# Designing a minibinder against a DUF1918 domain-containing protein

The target is a DUF1918 domain-containing protein from Actinomycetes, possibly one domain of a longer chain. Its binding site spans beta strands and neighbouring loops, mixing hydrophobic and charged side chains.

Target sequence: MRAHVGDWLVVESRHLDEHVRRGRIVRMDHPDGTPPYVVHWTEDDRETLFFPGPETHVQPEERVRHTA

Starting 90-residue binder: SLRRRRLIRRILERILRLILRLFRRNGGSFSDESVREIERLFERQIREVDDPNLREGLRNMKRSFLWAEFFSEGQIREFVEWAFRKMAAQ

In silico complex, binder last:
């Protein structure tokens, strides 16, 4: 998995958590964008170290559209 | 060296086996007692290692374990492999 600071992580639940977890990558150790990531989770505003598994998907940071 | 890498792998396999056993015992989570048991294993490994760089690597791994969130065994395995690569690169 490769990602950038500002990208979103979406974690699918396997243990009947009520909702899919969503967090934004705020920091990473590796310049090549490989795990682990420091993630700010929207549900509880906590920052944790996170090691993505197969249930985790990257949503690239949306680009702002510009009308020239 | 190969000797240093083998030592690191042996220690981390020991840590991985305990973490996975406790994760499974609690149905995919850690109780407070399980976290303390994992901390104790880290502390034992730190005391038994002579190399100060490896000792510091194990302290960092322990700190990272306590800060991390794990929802699956796959994530735990990725954590341990990451720790191995960091310590082996020292």
């Amino acid at each position: 998995m490769r990602a950038h600071v500002g990208d979103w992580l979406v974690v699918e639940s396997r243990h009947l958590d009520e909702h899919v977890r969503r967090g934004r990558i705020v920091r990473m150790d590796h310049p090549d964008g490989t795990p682990p990531y420091v993630v700010h989770w929207t549900e509880d505003d906590r920052e944790t170290l996170f090691f993505p598994g197969p249930e985790t998907h990257v949503q690239p940071e949306e680009r702002v559209r510009h009308t020239a | 060296s190969l000797r240093r890498r083998r030592l690191i792998r042996r220690i981390l396999e020991r840590i991985l086996r305990l973490i996975l056993r406790l994760f499974r015992r609690n149905g995919g989570s850690f109780s407070d007692e399980s976290v303390r048991e994992i901390e104790r294993l880290f502390e034992r490994q730190i005391r038994e290692v002579d190399d100060p760089n490896l000792r510091e690597g194990l302290r960092n791994m322990k700190r990272s374990f306590l800060w991390a969130e794990f929802f699956s065994e796959g994530q735990i395995r990725e954590f341990v492999e990451w720790a191995f690569r960091k310590m082996a690169a020292q």

At the start, binder Trp67 in helix 3 and loop residues Ala68 and Glu69 lie along the target strand carrying Thr48, Leu49 and Phe50. Binder Phe71 also meets target Phe50, while Gln75, Phe79 and Trp82 of binder helix 4 gather around target Phe51.

All structures and binding effects here are computed, not measured. Each variant is compared with the working design, the best one so far.

## F71H and F79Y

Would ordering F71H with F79Y give me a better binder than I have now?

Result: No, it is predicted to be a worse binder.

Binder Phe71 rests against target Val11, Arg21 and Phe50, and binder Phe79 against target Phe51. More polar rings may suit these largely hydrophobic contacts less well, but the variant has no reliable pose to show it. Neither edit is kept.

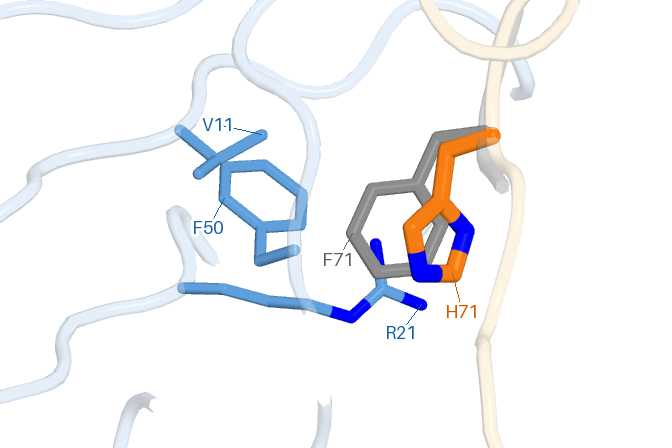
F71H laid onto the earlier pose, with the old side chain gray, the new one orange, and target Val11, Arg21 and Phe50 blue. Only one of the repeated predictions is pictured each time, with dashes for its possible hydrogen bonds; the discussion ignores those that don't recur across predictions.

## Q75L and K86G

Is binding better after Q75L and K86G, or not?

Result: It is not; predicted binding is worse.

Binder Gln75 touches target Phe50 and Phe51 and hydrogen-bonds to target Glu55, which a leucine side chain cannot do. Binder Lys86 only grazes target Asp29, but glycine could loosen helix 4. The variant cannot be placed with confidence, and both edits are dropped.

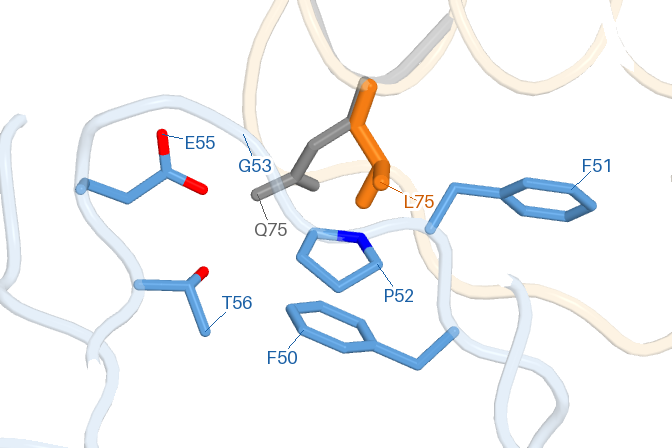
Q75L laid onto the earlier pose, near target Phe50, Phe51 and Glu55.

## A68Y and E69Y

How do A68Y and E69Y affect binding to the target?

Result: Unfavourably: modelled binding suffers.

Binder Ala68 sits against target Leu49 and Phe51, while binder Glu69 pairs its backbone with target Leu49. Two bulky rings may crowd this close approach, though no dependable pose emerges. The starting design stays.

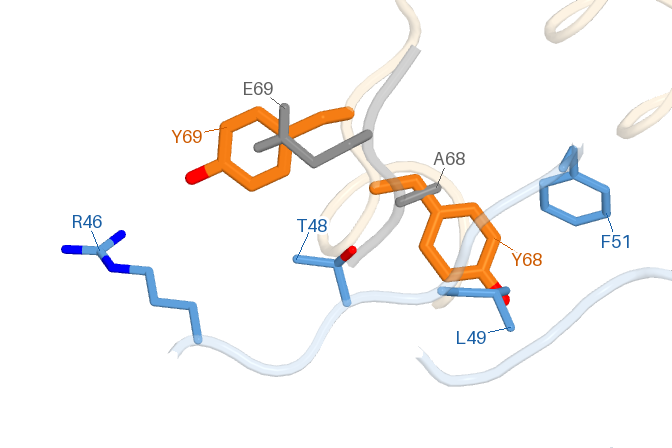
A68Y and E69Y laid onto the earlier pose, beside target Thr48, Leu49 and Phe51.

## F71N and F79W

Does the variant with F71N and F79W bind more tightly than the working design?

Result: No, it is predicted to bind less tightly.

Asparagine removes the binder ring that meets target Val11, Arg21 and Phe50, and tryptophan enlarges the one facing target Phe51. With the pose uncertain, either could be responsible. Neither is kept.

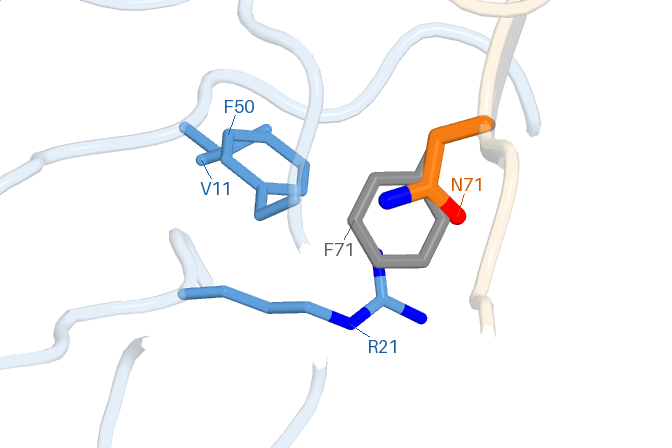
F71N laid onto the earlier pose, with target Val11, Arg21 and Phe50.

## W67K and A68L

Would W67K with A68L give me a better binder?

Result: No, a worse binder is expected.

Binder Trp67 covers target Val38, Thr48 and Leu49 and hydrogen-bonds to the backbone of target Glu47. Lysine's charge may be unwelcome there, or leucine too large for binder position 68. No trustworthy pose settles the matter, and both edits are discarded.

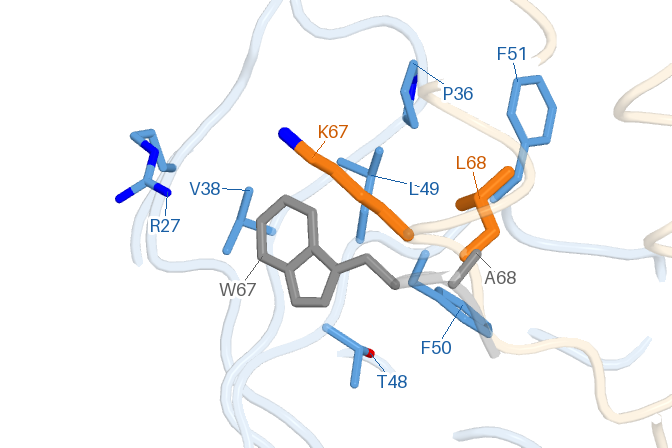
W67K and A68L with target Val38, Thr48, Leu49 and Phe51.

## W67L and A88L

Is binding better after W67L and A88L, or not?

Result: Better, yes, and by a large predicted margin.

Binder Leu67 gives up tryptophan's contacts with target Val38, Glu47 and Thr48. It still touches target Leu49 and now forms a backbone-to-backbone hydrogen bond with it, so a smaller hydrophobic side chain may let the binder settle against the strand. Binder Gln75 also gains packing against target Glu55.

Binder position 88, in helix 4, makes no lasting target contact before or after, although an indirect contribution remains possible. Both edits enter the working design.

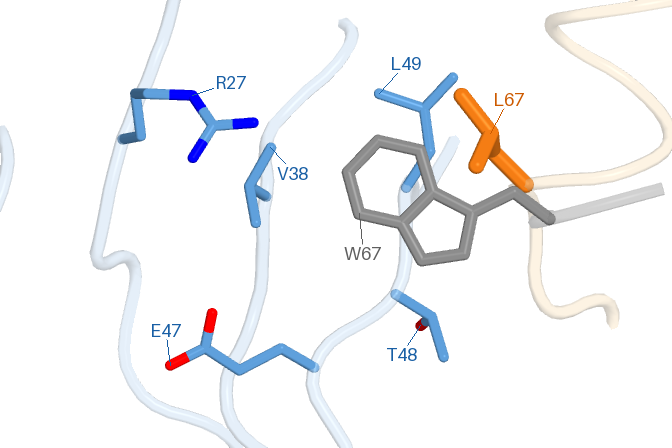
W67L with target Val38, Glu47, Thr48 and Leu49.

## R55Q and E78D

What effect do R55Q and E78D have on binding?

Result: An unfavourable one: predicted binding suffers.

Binder position 55, in helix 3, has no steady hold on the target either way. In helix 4, binder Glu78 skims target Pro52 and Gly53, whereas Asp78 rests on target Phe51.

Elsewhere, binder Glu69 gains a salt bridge to target Arg21, and binder Gln75 a hydrogen bond to the target Phe51 backbone. Binder Ala68, Phe71 and Ser72 lose contacts with target Phe51, Trp41 and Glu55, respectively. This mixed exchange does not clearly explain the decline. The variant is set aside.

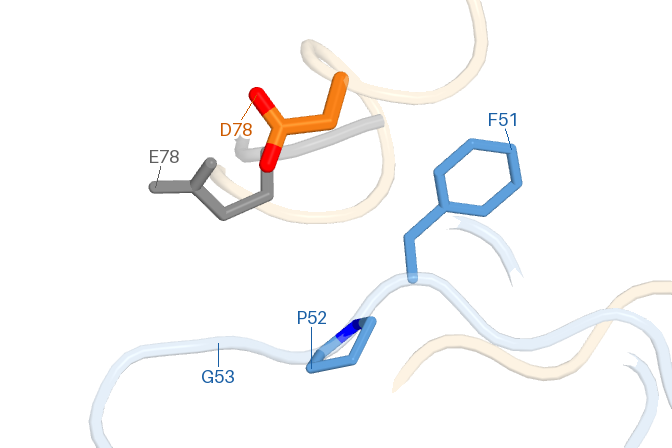
E78D with target Phe51, Pro52 and Gly53.

## F71S and E78D

Does the variant with F71S and E78D bind more tightly than the working design?

Result: Yes, more tightly, according to the prediction.

Binder Ser71 abandons phenylalanine's contacts with target Arg21, Trp41 and Phe50, while binder Asp78 again meets target Phe51. Binder Glu69 gains the salt bridge to target Arg21 and a hydrogen bond to target Thr48, which binder Leu67 now touches too. Binder Ala68, Ser72 and Gln75 lose contacts with target Phe51, Glu55 and Phe50, respectively.

Since E78D also appears in the previous variant, the difference between them lies in gaining Ser71, retaining Arg55, or both. A small residue may let the binder loop fit the strand better. F71S and E78D are carried forward.

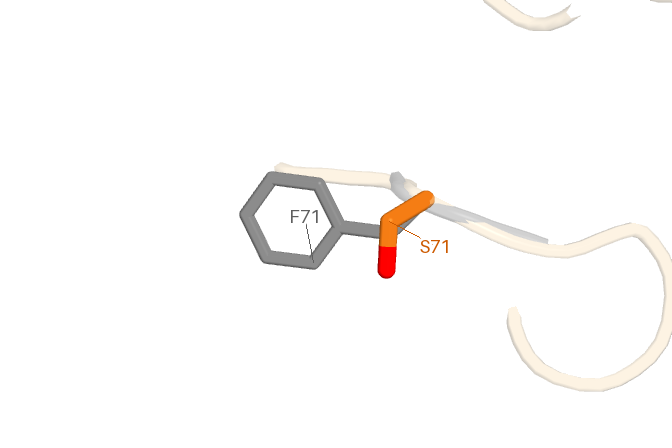
F71S with the old binder laid onto the new pose and no target residue close enough to draw.

## A68E and F79W

Would ordering A68E with F79W give me a better binder than I have now?

Result: No, the prediction is a far worse binder.

Binder Ala68 touches target Leu49, whereas Glu68 meets target Phe50 and hydrogen-bonds to the target Phe51 backbone. Binder Trp79 keeps phenylalanine's contact with target Phe51. However, the binder's pose changes, suggesting that one or both larger side chains fit the earlier arrangement poorly. Neither is kept.

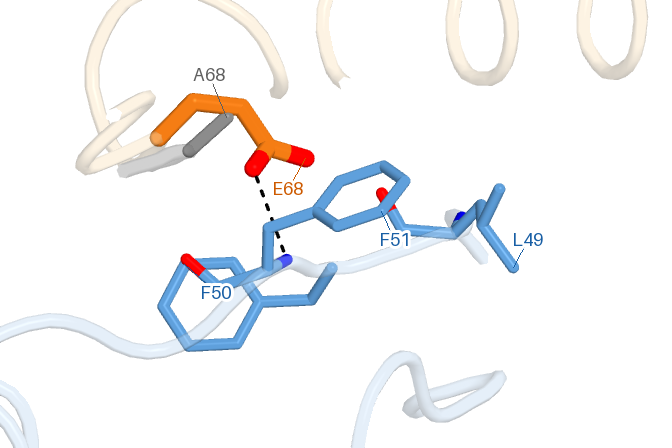
A68E with the old binder laid onto the new pose, beside target Leu49, Phe50 and Phe51.

## S64T and W82Y

Is binding better after S64T and W82Y, or not?

Result: It is not; computed binding is far worse.

Binder Trp82 lies against target Asp29, Pro36, Leu49 and Phe51 and hydrogen-bonds to that aspartate. Tyrosine may be unable to span this surface. Binder Ser64 only brushes target Leu49, but branched threonine could disturb helix 3. The pose is unresolved, and both edits are dropped.

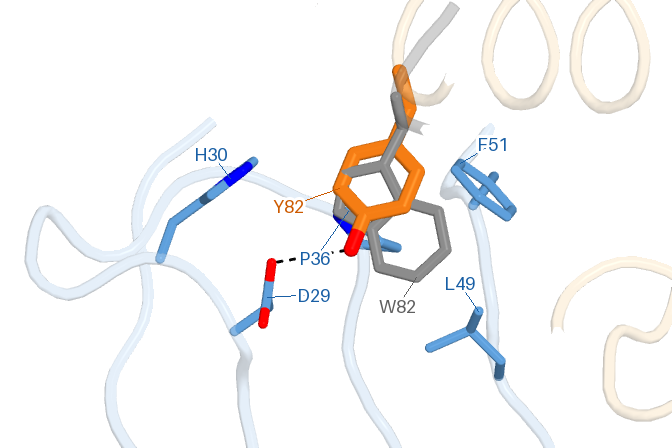
W82Y with target Asp29, Pro36, Leu49 and Phe51.

## L67I and Q75N

How do L67I and Q75N affect binding?

Result: Very unfavourably: predicted binding suffers greatly.

Binder Ile67 keeps the backbone bond to target Leu49 but loses leucine's packing against target Thr48 and Leu49. Binder Asn75 still touches target Phe51 but loses glutamine's hydrogen bond to its backbone. Branching, reach or both seem to matter more than a new contact between binder Glu69 and target Phe50. The working design stands.

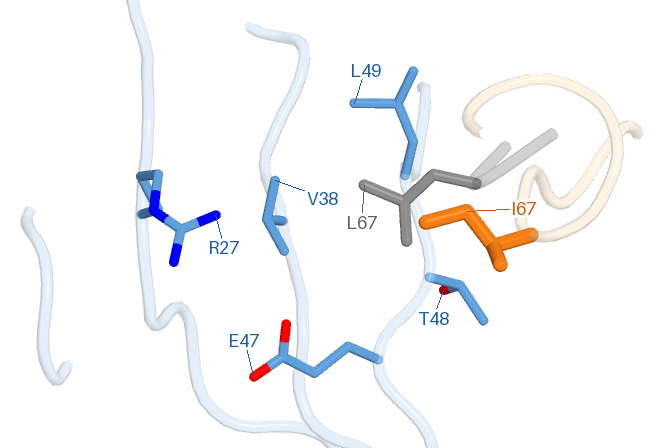
L67I with target Val38, Thr48 and Leu49.

## E69D and D78P

Does the variant with E69D and D78P bind more tightly than the working design?

Result: No, it is modelled to bind far less tightly.

Binder Asp69 retains the salt bridge to target Arg21 and the backbone bond to target Leu49. It adds contact with target Phe50 but loses the hydrogen bond to target Thr48. Binder Pro78 hardly reaches target Phe51, and proline, lacking a backbone NH, may distort helix 4. Neither edit is kept.

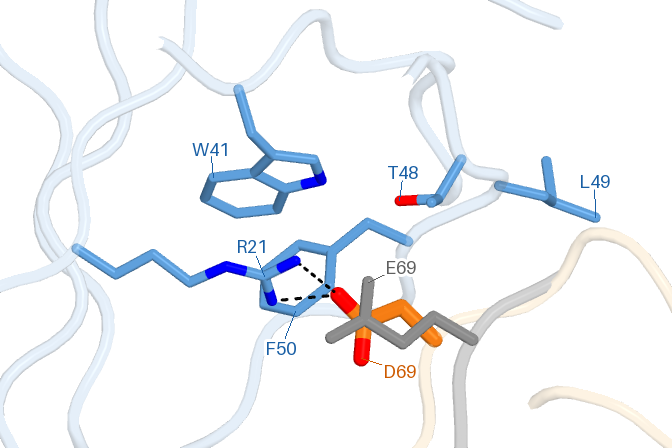
E69D with target Arg21, Thr48, Leu49 and Phe50.

## E69L and W82A

Would E69L with W82A give me a better binder?

Result: No, a far worse binder is predicted.

Leucine cannot reproduce the polar side-chain bonds from binder Glu69 to target Arg21 and Thr48. Alanine removes the broad ring of binder Trp82 from target Asp29, Pro36, Leu49 and Phe51. Either loss could explain why no convincing pose appears. Both edits are discarded.

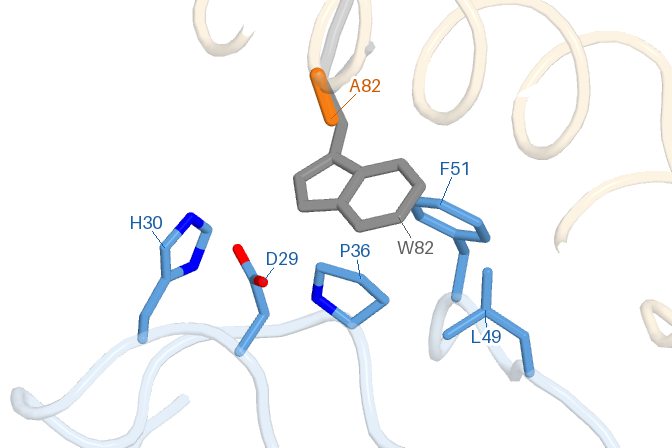
W82A laid onto the earlier pose, with target Asp29, Pro36, Leu49 and Phe51.

## Q75E and D78M

Is binding better after Q75E and D78M, or not?

Result: It is not; expected binding is far worse.

Binder Gln75 and Asp78 both touch target Phe51. Glutamate has glutamine's length but lacks its hydrogen-bond donor, which may cost the bond to the target backbone. Methionine adds bulk and removes a charge. An uncertain pose leaves the cause open, and neither edit is kept.

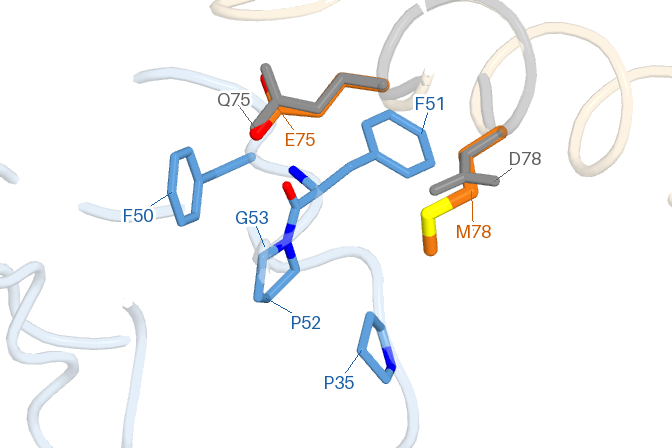
Q75E and D78M laid onto the earlier pose, near target Phe50, Phe51, Pro52 and Gly53.

## Q75M and W82V

What effect do Q75M and W82V have on binding?

Result: A strongly unfavourable one: modelled binding falls sharply.

Methionine lacks the amide of binder Gln75, and valine has neither the area nor the ring NH of binder Trp82. Both changes plausibly loosen the grip around target Phe51, though the variant cannot be reliably positioned. The working design stays.

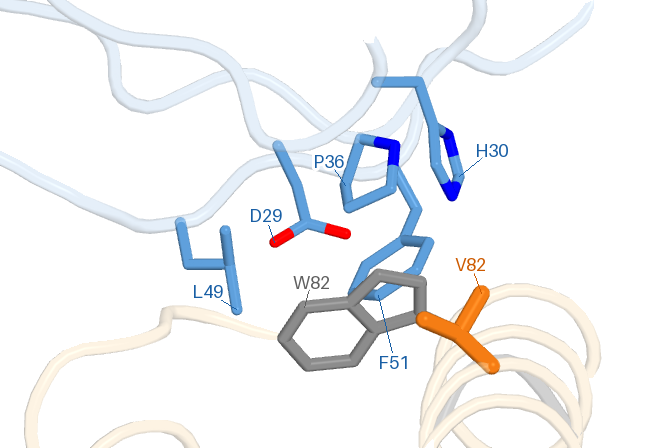
W82V laid onto the earlier pose, with target Asp29, Pro36, Leu49 and Phe51.

## S64F and Q75N

Does the variant with S64F and Q75N bind more tightly than the working design?

Result: No, far less tightly in the prediction.

Phenylalanine may crowd the spot where binder Ser64 grazes target Leu49, and binder Asn75 may again fall short of the target Phe51 backbone. There is no firm pose to confirm either idea. Both edits are dropped.

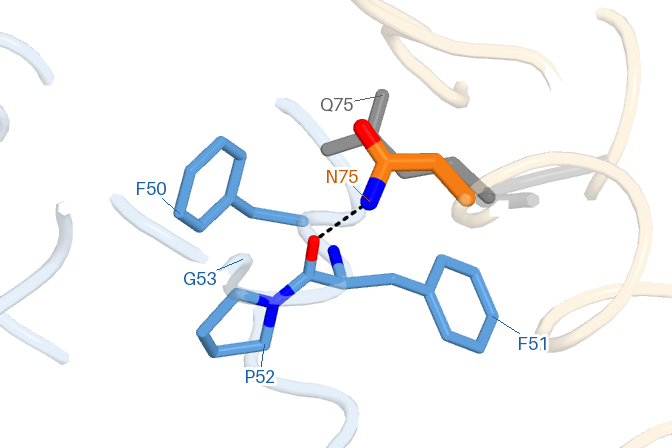
Q75N with target Phe50, Phe51, Pro52 and Gly53.

## What this target wants from a binder

The best design overall carries W67L, F71S, E78D and A88L. It is predicted to bind far better than the start, with a confidently modelled interface.

Final sequence: SLRRRRLIRRILERILRLILRLFRRNGGSFSDESVREIERLFERQIREVDDPNLREGLRNMKRSFLLAEFSSEGQIRDFVEWAFRKMLAQ

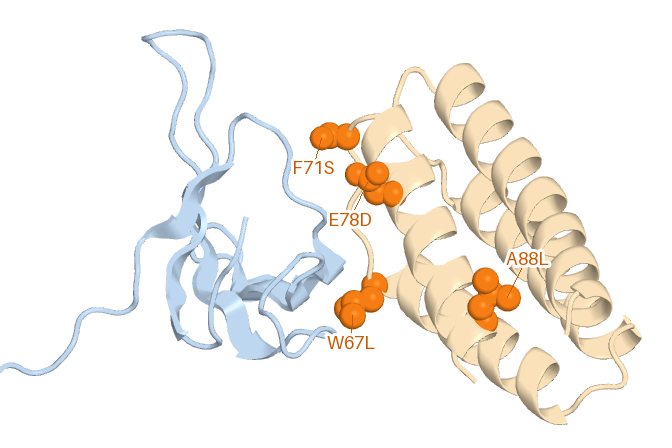
The final complex, with the target pale blue, the binder pale orange and side chains that differ from the start as orange spheres.

Along the strand, the predictions favour backbone hydrogen bonds from binder positions 67 and 69 to target Leu49. The preferred binder side chains are leucine at 67 for hydrophobic packing, small alanine at 68, and glutamate at 69 to reach target Arg21 and Thr48. Binder position 71 needs no ring in this setting, as serine serves.

Around target Phe51, they favour a cluster of binder Phe70, Gln75, Asp78, Phe79 and Trp82. Glutamine supplies an amide long enough to reach the target backbone. Tryptophan supplies a broad surface and a hydrogen bond to target Asp29, which also forms a salt bridge with binder Lys86.

In the binder, the predictions discourage larger residues at 64, 68 or 79, lysine or isoleucine at 67, proline or glycine in helix 4, and replacing Glu69, Gln75 or Trp82 even with close chemical relatives. Because every variant pairs two edits, each single-position preference remains an inference.